User: The target is flavodoxin, a bacterial electron carrier, and the binder is a 72-residue minibinder.

Target sequence: MTGIFFGSTTGTTESVANQIAQELGISSTDIHNVSETPVEATDKYDCLLLGSSTWGCGELQDDWYDFIKSLKSQNLNGKKVGIFGCGDSESYPDTFCDAVGLIYDELSENGCNFIGSFEPKDYTVTDSLICKNGKFVGLAIDDCNESSQKVSERIHEWCNLIKKEIE

Starting binder: SAEERLEWQKDILIDRKRKIVEEARKYGGNPPEKIQKLLERAQRDYEELLILLKKRGFDDLIEQLVEAFNSF

Predicted structure:
Amino acid sequence: MTGIFFGSTTGTTESVANQIAQELGISSTDIHNVSETPVEATDKYDCLLLGSSTWGCGELQDDWYDFIKSLKSQNLNGKKVGIFGCGDSESYPDTFCDAVGLIYDELSENGCNFIGSFEPKDYTVTDSLICKNGKFVGLAIDDCNESSQKVSERIHEWCNLIKKEIE
Amino acid sequence: SAEERLEWQKDILIDRKRKIVEEARKYGGNPPEKIQKLLERAQRDYEELLILLKKRGFDDLIEQLVEAFNSF
Repeated sequence: MTGIFFGSTTGTTESVANQIAQELGISSTDIHNVSETPVEATDKYDCLLLGSSTWGCGELQDDWYDFIKSLKSQNLNGKKVGIFGCGDSESYPDTFCDAVGLIYDELSENGCNFIGSFEPKDYTVTDSLICKNGKFVGLAIDDCNESSQKVSERIHEWCNLIKKEIE
Repeated sequence: SAEERLEWQKDILIDRKRKIVEEARKYGGNPPEKIQKLLERAQRDYEELLILLKKRGFDDLIEQLVEAFNSF
């Protein structure tokens, strides 16, 4: 079972979460806003898809601070974890999608198996916290600077990647 | 704390807008498209930060943000 857990203030990351759910056939009852969801809701899923926008100088979305702290205290051994997020490569190039890298780093010792890493293509910024050893550790969405069609293509390609890794 | 984090984000946003506005003024009211996009993003970040501060009830930070962000 796959669950999506997202933090969103103005709805961009929520929209990405809903598109991922549609691509993967995930029920709306398995899409959770971290602002309204106890961390124990993660217990029923073998795969977690975690979504946060990047704020300011490379911060997590506001609701994620309490949720990540609680999630880090959980035993995630054997779970698959995919991460997605939104950033703005033109306005915040130094910290583009840093929230994805921060979630990855915070959970790196919790026994989970990260999925959805890929070599970035056609991205203008590839040197923020999301990039480790030449790969993005999750899905990066640059919706202010890319067309809605390009954004949908990136979501679709990432979903095809993680379908193989969930199985 | 959430209040300390959001206060820091407020201060950074105000400073960021100030720098963008100072750069834009070098073009006499006709800044390049890149600078216009940075101003638009600063405005969206301001609106989003207001949502967060209101949600948490940090009234003093709301007043500080509104006053400072709109002063230039």

Where do they meet?

Expert: The site is mostly target loops, bearing T9, T10, W55, C57, S91 and Y92, with acidic E59, D62, D63 and D88 alongside. Helices 1 and 2 of the binder lie against it. None of these binders has been made or assayed, so all structures and binding effects are predictions. Each trial is compared with the parent, the best design so far.

User: What does E48→Y do in helix 2?

Expert: It is predicted to be harmful. The glutamate rests against target T9, T10 and W55 and hydrogen-bonds to W55. The tyrosine variant cannot be placed reliably, so crowding by the ring is only a possible explanation. The starting design remains the parent.

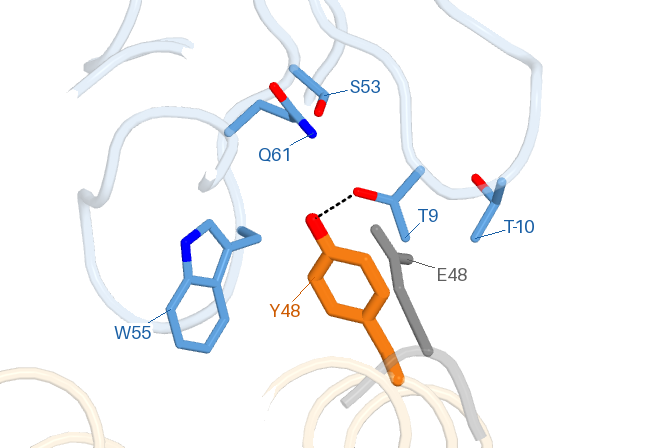
Binder E48→Y, with the old side chain gray, the new one orange, and target residues including T9, T10 and W55 blue. Here and below, any dashes link polar atoms that lie close in one sampled model; some don't hold up in repeat predictions, and the text doesn't count them.

User: And I12→W, in helix 1?

Expert: This one is predicted to be very helpful. Isoleucine touches only target C57, whereas tryptophan reaches G56, C57 and Y92. Its broad ring probably bridges the two target loops, outweighing the loss of binder W8's contact with target E59 and binder E48's hydrogen bond to target W55. This variant becomes the parent.

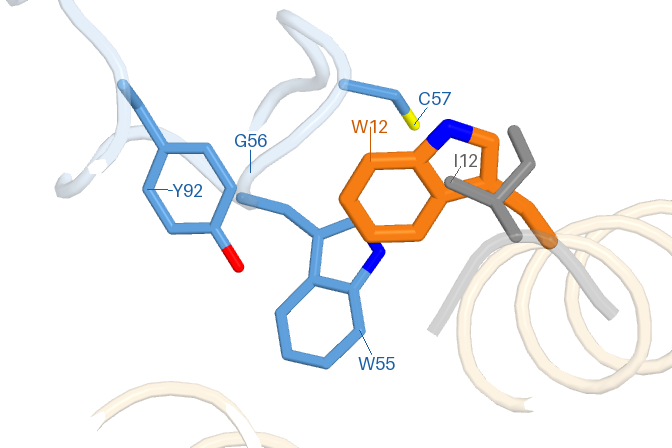
Binder I12→W among target W55, G56, C57 and Y92.

User: How does D45→F fare?

Expert: The prediction is that it is very harmful, and it is dropped. This helix 2 aspartate lies against target W55 and Y92 and hydrogen-bonds to Y92. Phenylalanine adds bulk and cannot make that bond, which may be why no dependable binding arrangement emerges.

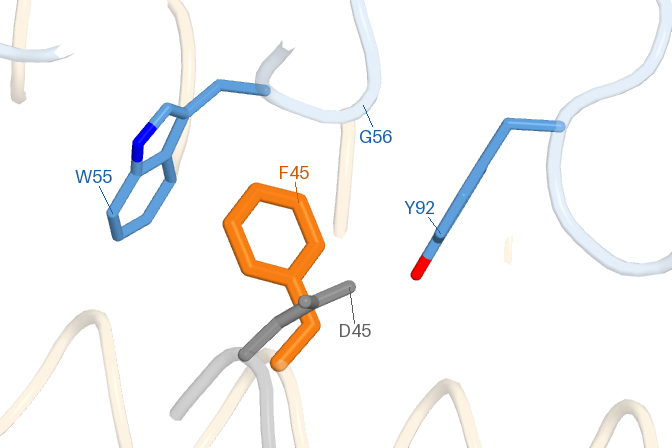
Binder D45→F beside target W55, G56 and Y92.

User: What about R5→E?

Expert: It is predicted to be very harmful, so R5 stays. From helix 1, the arginine forms a salt bridge with target D62 and leans on target Y65. The variant's position is uncertain, but reversing the charge presumably turns attraction to D62 into repulsion.

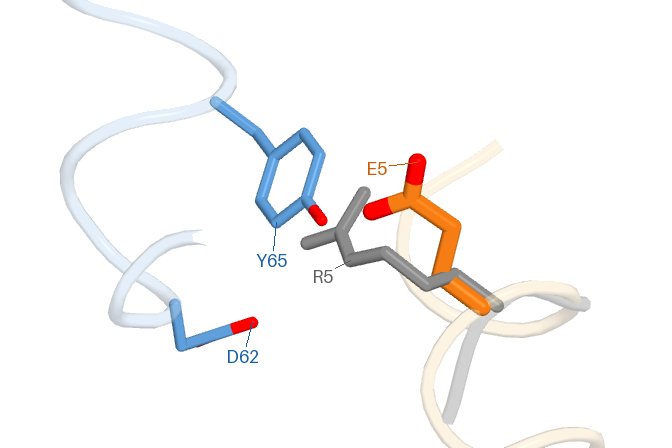
Binder R5→E, overlaid on the parent's pose, near target D62 and Y65.

User: What happens with Q9→M + R16→H + K55→R?

Expert: Together they are predicted to be helpful, and all three carry forward. In helix 1, methionine keeps glutamine's contact with target W55 and adds target E59, which binder W8 also touches again. Histidine stays against target Y92 but lacks arginine's hydrogen bond to the backbone of target S91. In helix 2, position 55 keeps its salt bridge with target D63. Better packing may explain the gain, but this trial cannot assign it to any one mutation.

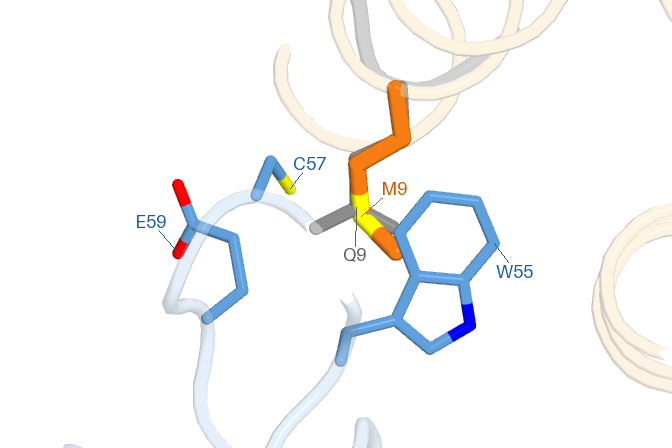
Binder Q9→M with target W55, C57 and E59.

User: How about L6→K?

Expert: The mutation is predicted to be harmful and is not kept. Leucine in helix 1 only grazes target D62, while lysine forms a salt bridge with it, and binder E48 gains contact with target W55. These apparently favorable changes do not explain the result.

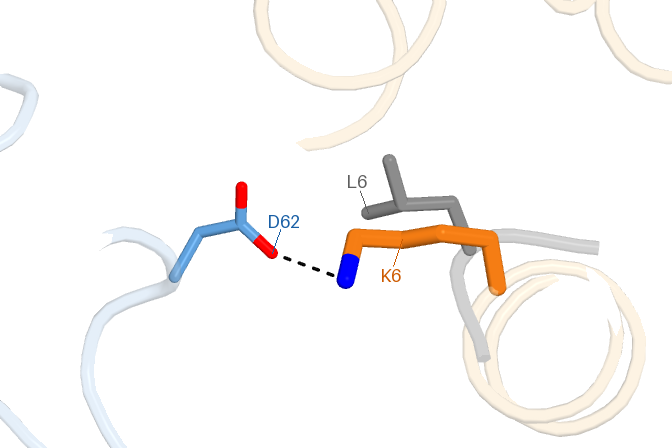
Binder L6→K next to target D62.

User: What comes of R5→V + M9→R + E48→S?

Expert: This combination is predicted to be very harmful, and the parent stands. In the parent, binder R5 pairs with target D62, binder M9 covers target W55 and E59, and binder E48 meets target T9 and T10. The variant has no trustworthy placement. Valine cannot form the salt bridge and serine has less reach, but the blame cannot be divided among the mutations.

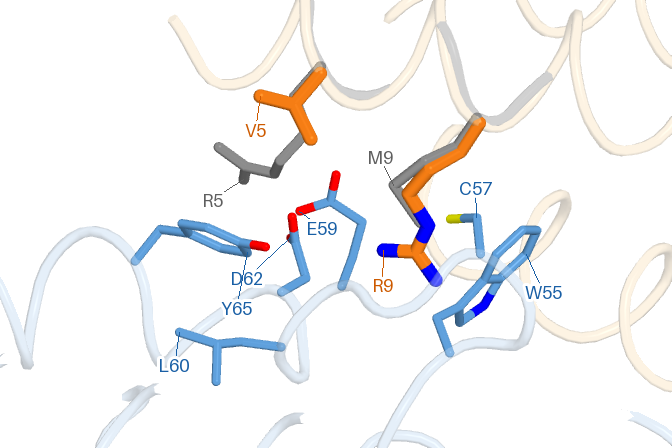
Binder M9→R + R5→V, overlaid on the parent's pose, with target W55, E59, D62 and Y65.

User: And R56→H, in helix 2?

Expert: It is predicted to be harmless, with no clear gain, so the parent keeps arginine. The salt bridge to target D62 becomes a hydrogen bond, and binder W12 and L13 lose contacts they make with target W55 in the parent. A polar partner for D62 seems sufficient at this position.

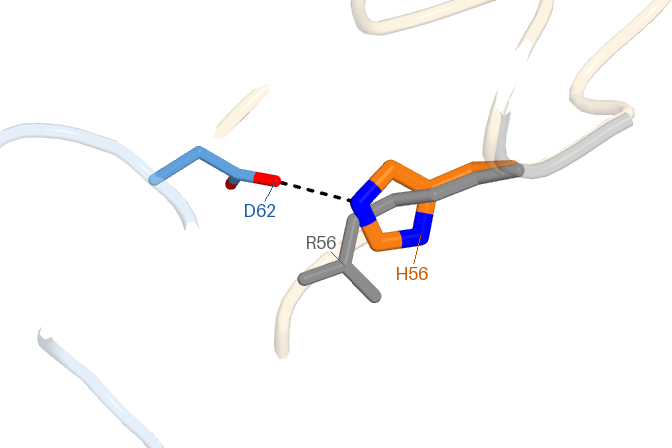
Binder R56→H facing target D62.

User: What does M9→G do?

Expert: Glycine here is predicted to be harmful, so methionine stays. Where methionine lies against target W55 and E59, glycine hardly reaches W55, and binder W8 loses its contacts with target C57 and E59. Removing the side chain probably leaves a gap and may also loosen helix 1.

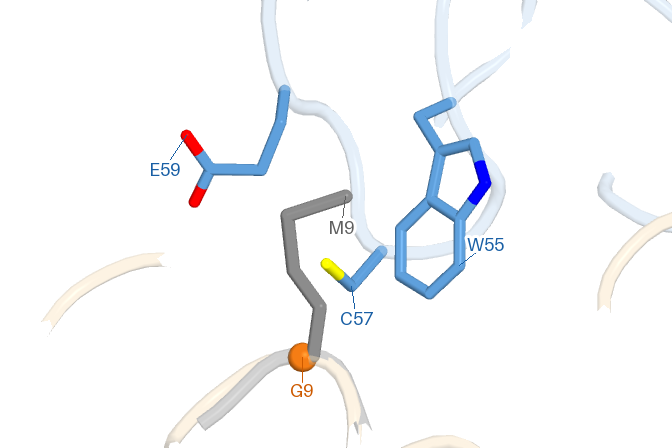
Binder M9→G near target W55, C57 and E59.

User: How does R5→K compare with the parent?

Expert: It is predicted to be harmful and is set aside. Lysine keeps the salt bridge to target D62 and the contact with Y65, and adds E59. Binder S1 and A2 also engage target Y65. However, binder W8, L13 and L52 lose their respective contacts with target E59, W55 and T9. Charge alone seems insufficient, perhaps because the shorter side chain seats the binder differently.

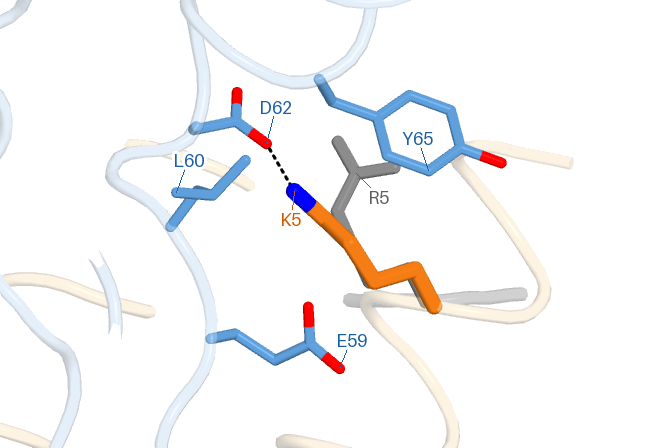
Binder R5→K with target E59, D62 and Y65.

User: What about R55→K?

Expert: Restoring lysine is predicted to be harmless, leaving things about level, and the parent retains R55. Either residue forms a salt bridge with target D63. This suggests that the earlier triple mutation owes its gain to Q9→M, R16→H or both.

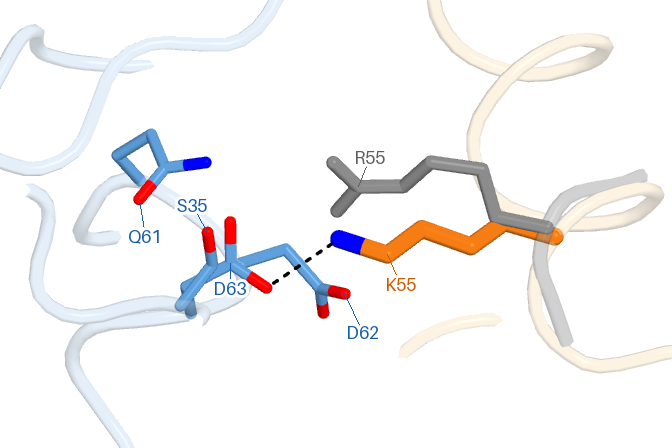
Binder R55→K near target S35, D62 and D63.

User: And L52→V?

Expert: Valine is predicted to be helpful and joins the parent. Leucine in helix 2 contacts target T9 and D62, whereas valine contacts W55 and D62. Binder M9 gains target C57 and binder E48 gains target W55, while binder W12 and L13 lose W55. The smaller side chain may let the helices settle better around that ring.

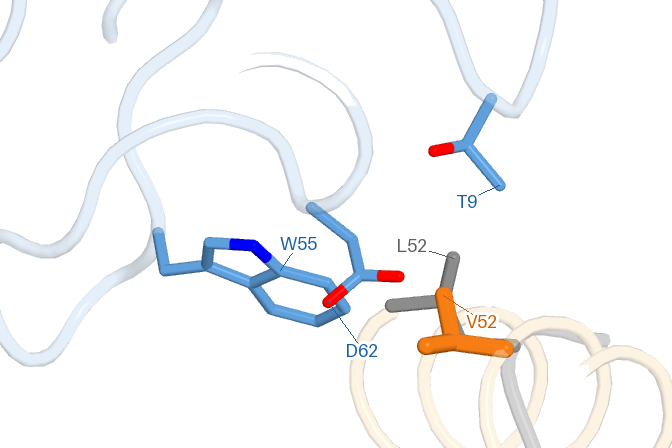
Binder L52→V among target T9, W55 and D62.

User: What is the effect of R41→M?

Expert: The predicted effect is harmful, so arginine remains. From helix 2 it stretches along target D88, S91 and Y92 and forms a salt bridge with D88. Methionine retains only S91, so lost charge pairing and lost packing probably both matter.

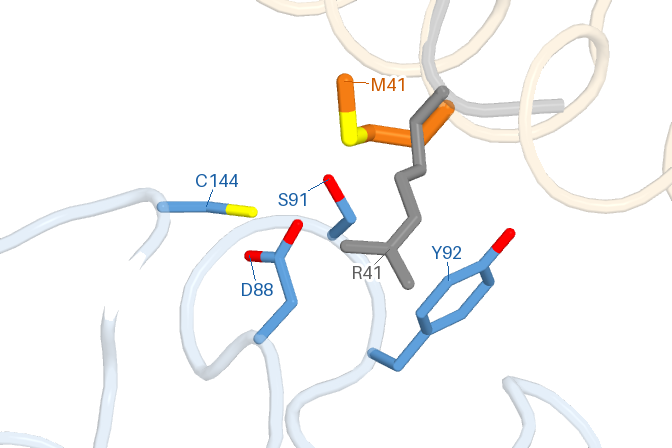
Binder R41→M beside target D88, S91 and Y92.

User: How does A42→V turn out?

Expert: It is predicted to be harmless but brings no clear benefit, and the parent is unchanged. Both side chains only brush target Y92, so this helix 2 position appears to contribute little directly.

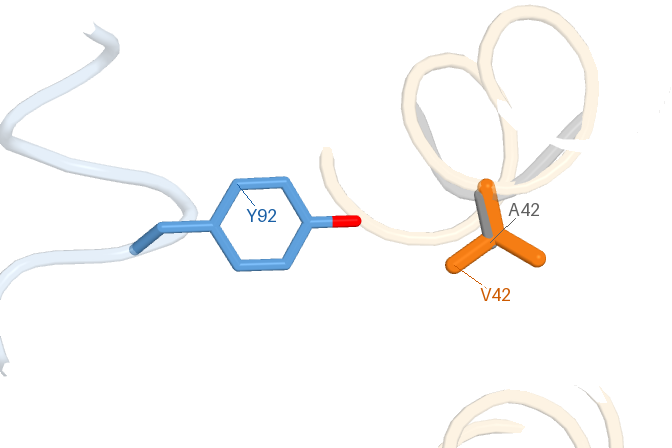
Binder A42→V near target Y92.

User: What does D45→N do?

Expert: Asparagine is predicted to be harmful, and D45 stays. It still hydrogen-bonds to target Y92, but rests against target W55 instead of Y92. Binder H16 gains a hydrogen bond to Y92, while binder R41 no longer packs against target D88, nor binder V52 against W55. Aspartate's charge may help position R41, one helical turn away.

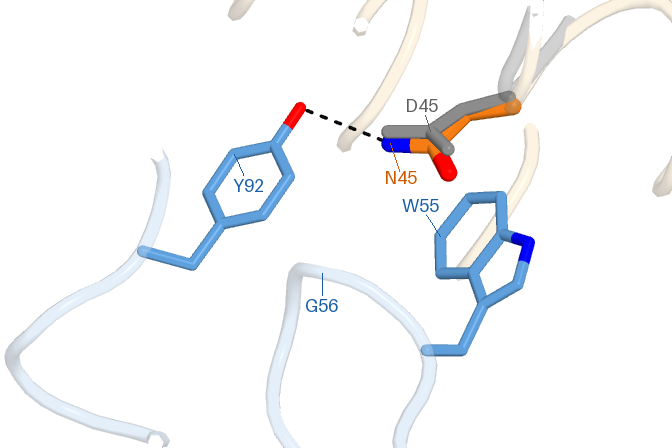
Binder D45→N with target W55, G56 and Y92.

User: And M9→Y + H16→I + E48→I?

Expert: As a set, they are predicted to be very harmful, and none is kept. Tyrosine holds target W55 and C57 but loses target E59, as does binder W8. Isoleucine at 16 gives up target Y92 and finds no stable partner. Isoleucine at 48 preserves the contacts with target T9, T10 and W55, and binder L6 gains W55. The losses at E59 and Y92 are plausible causes, though no mutation is isolated.

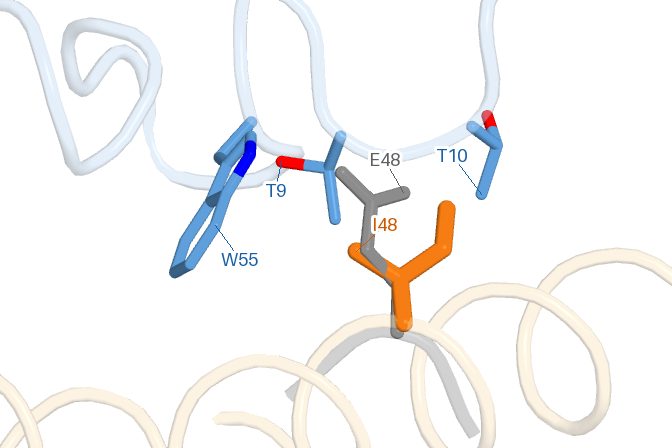
Binder E48→I beside target T9, T10 and W55.

User: How about L6→F?

Expert: It is predicted to be harmful, so leucine stays. Phenylalanine presses against target D62, which leucine scarcely reaches. Since lysine here also engages D62 and fares worse, either might disturb a residue already paired with binder R5 and R56, but the contacts do not establish that.

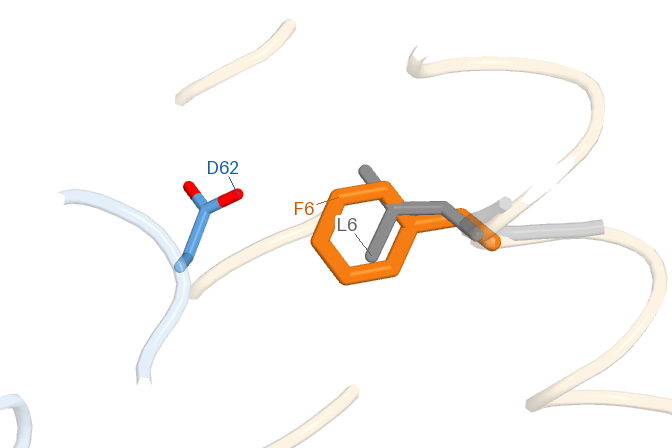
Binder L6→F next to target D62.

User: Which design comes out best overall?

Expert: The one carrying Q9→M + I12→W + R16→H + L52→V + K55→R. It is predicted to be far better than the start, and its interface is modelled with confidence.

Its sequence: SAEERLEWMKDWLIDHKRKIVEEARKYGGNPPEKIQKLLERAQRDYEELLIVLKRRGFDDLIEQLVEAFNSF

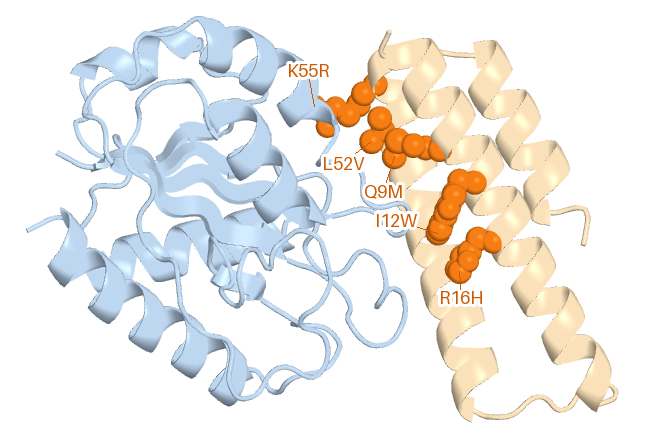
The whole final complex, with the target pale blue, the binder pale orange, and side chains that differ from the start as orange spheres.

User: What does this target want from a binder?

Expert: The predictions favor well-fitted hydrophobic side chains over target W55, C57 and Y92. On the binder, that means a broad tryptophan at 12, a flexible methionine at 9 and a compact valine at 52, with W8, H16 and L49 adding contact.

Around that patch, they favor specific polar partners: binder R5 for target D62, binder R41 for target D88, and binder D45 for target Y92. Binder E48 lies against target T9 and T10, and every variant replacing it fares worse, although only tyrosine is tried alone. The binder has more freedom at 55 (lysine or arginine), 56 (arginine or histidine) and 42 (alanine or valine).

The predictions argue against an acid at binder position 5, glycine at 9, methionine at 41, phenylalanine at 45, tyrosine at 48, and lysine or phenylalanine at 6. Even the conservative R5→K and D45→N carry a predicted cost, so keeping a salt bridge or hydrogen bond does not guarantee keeping the fit around it.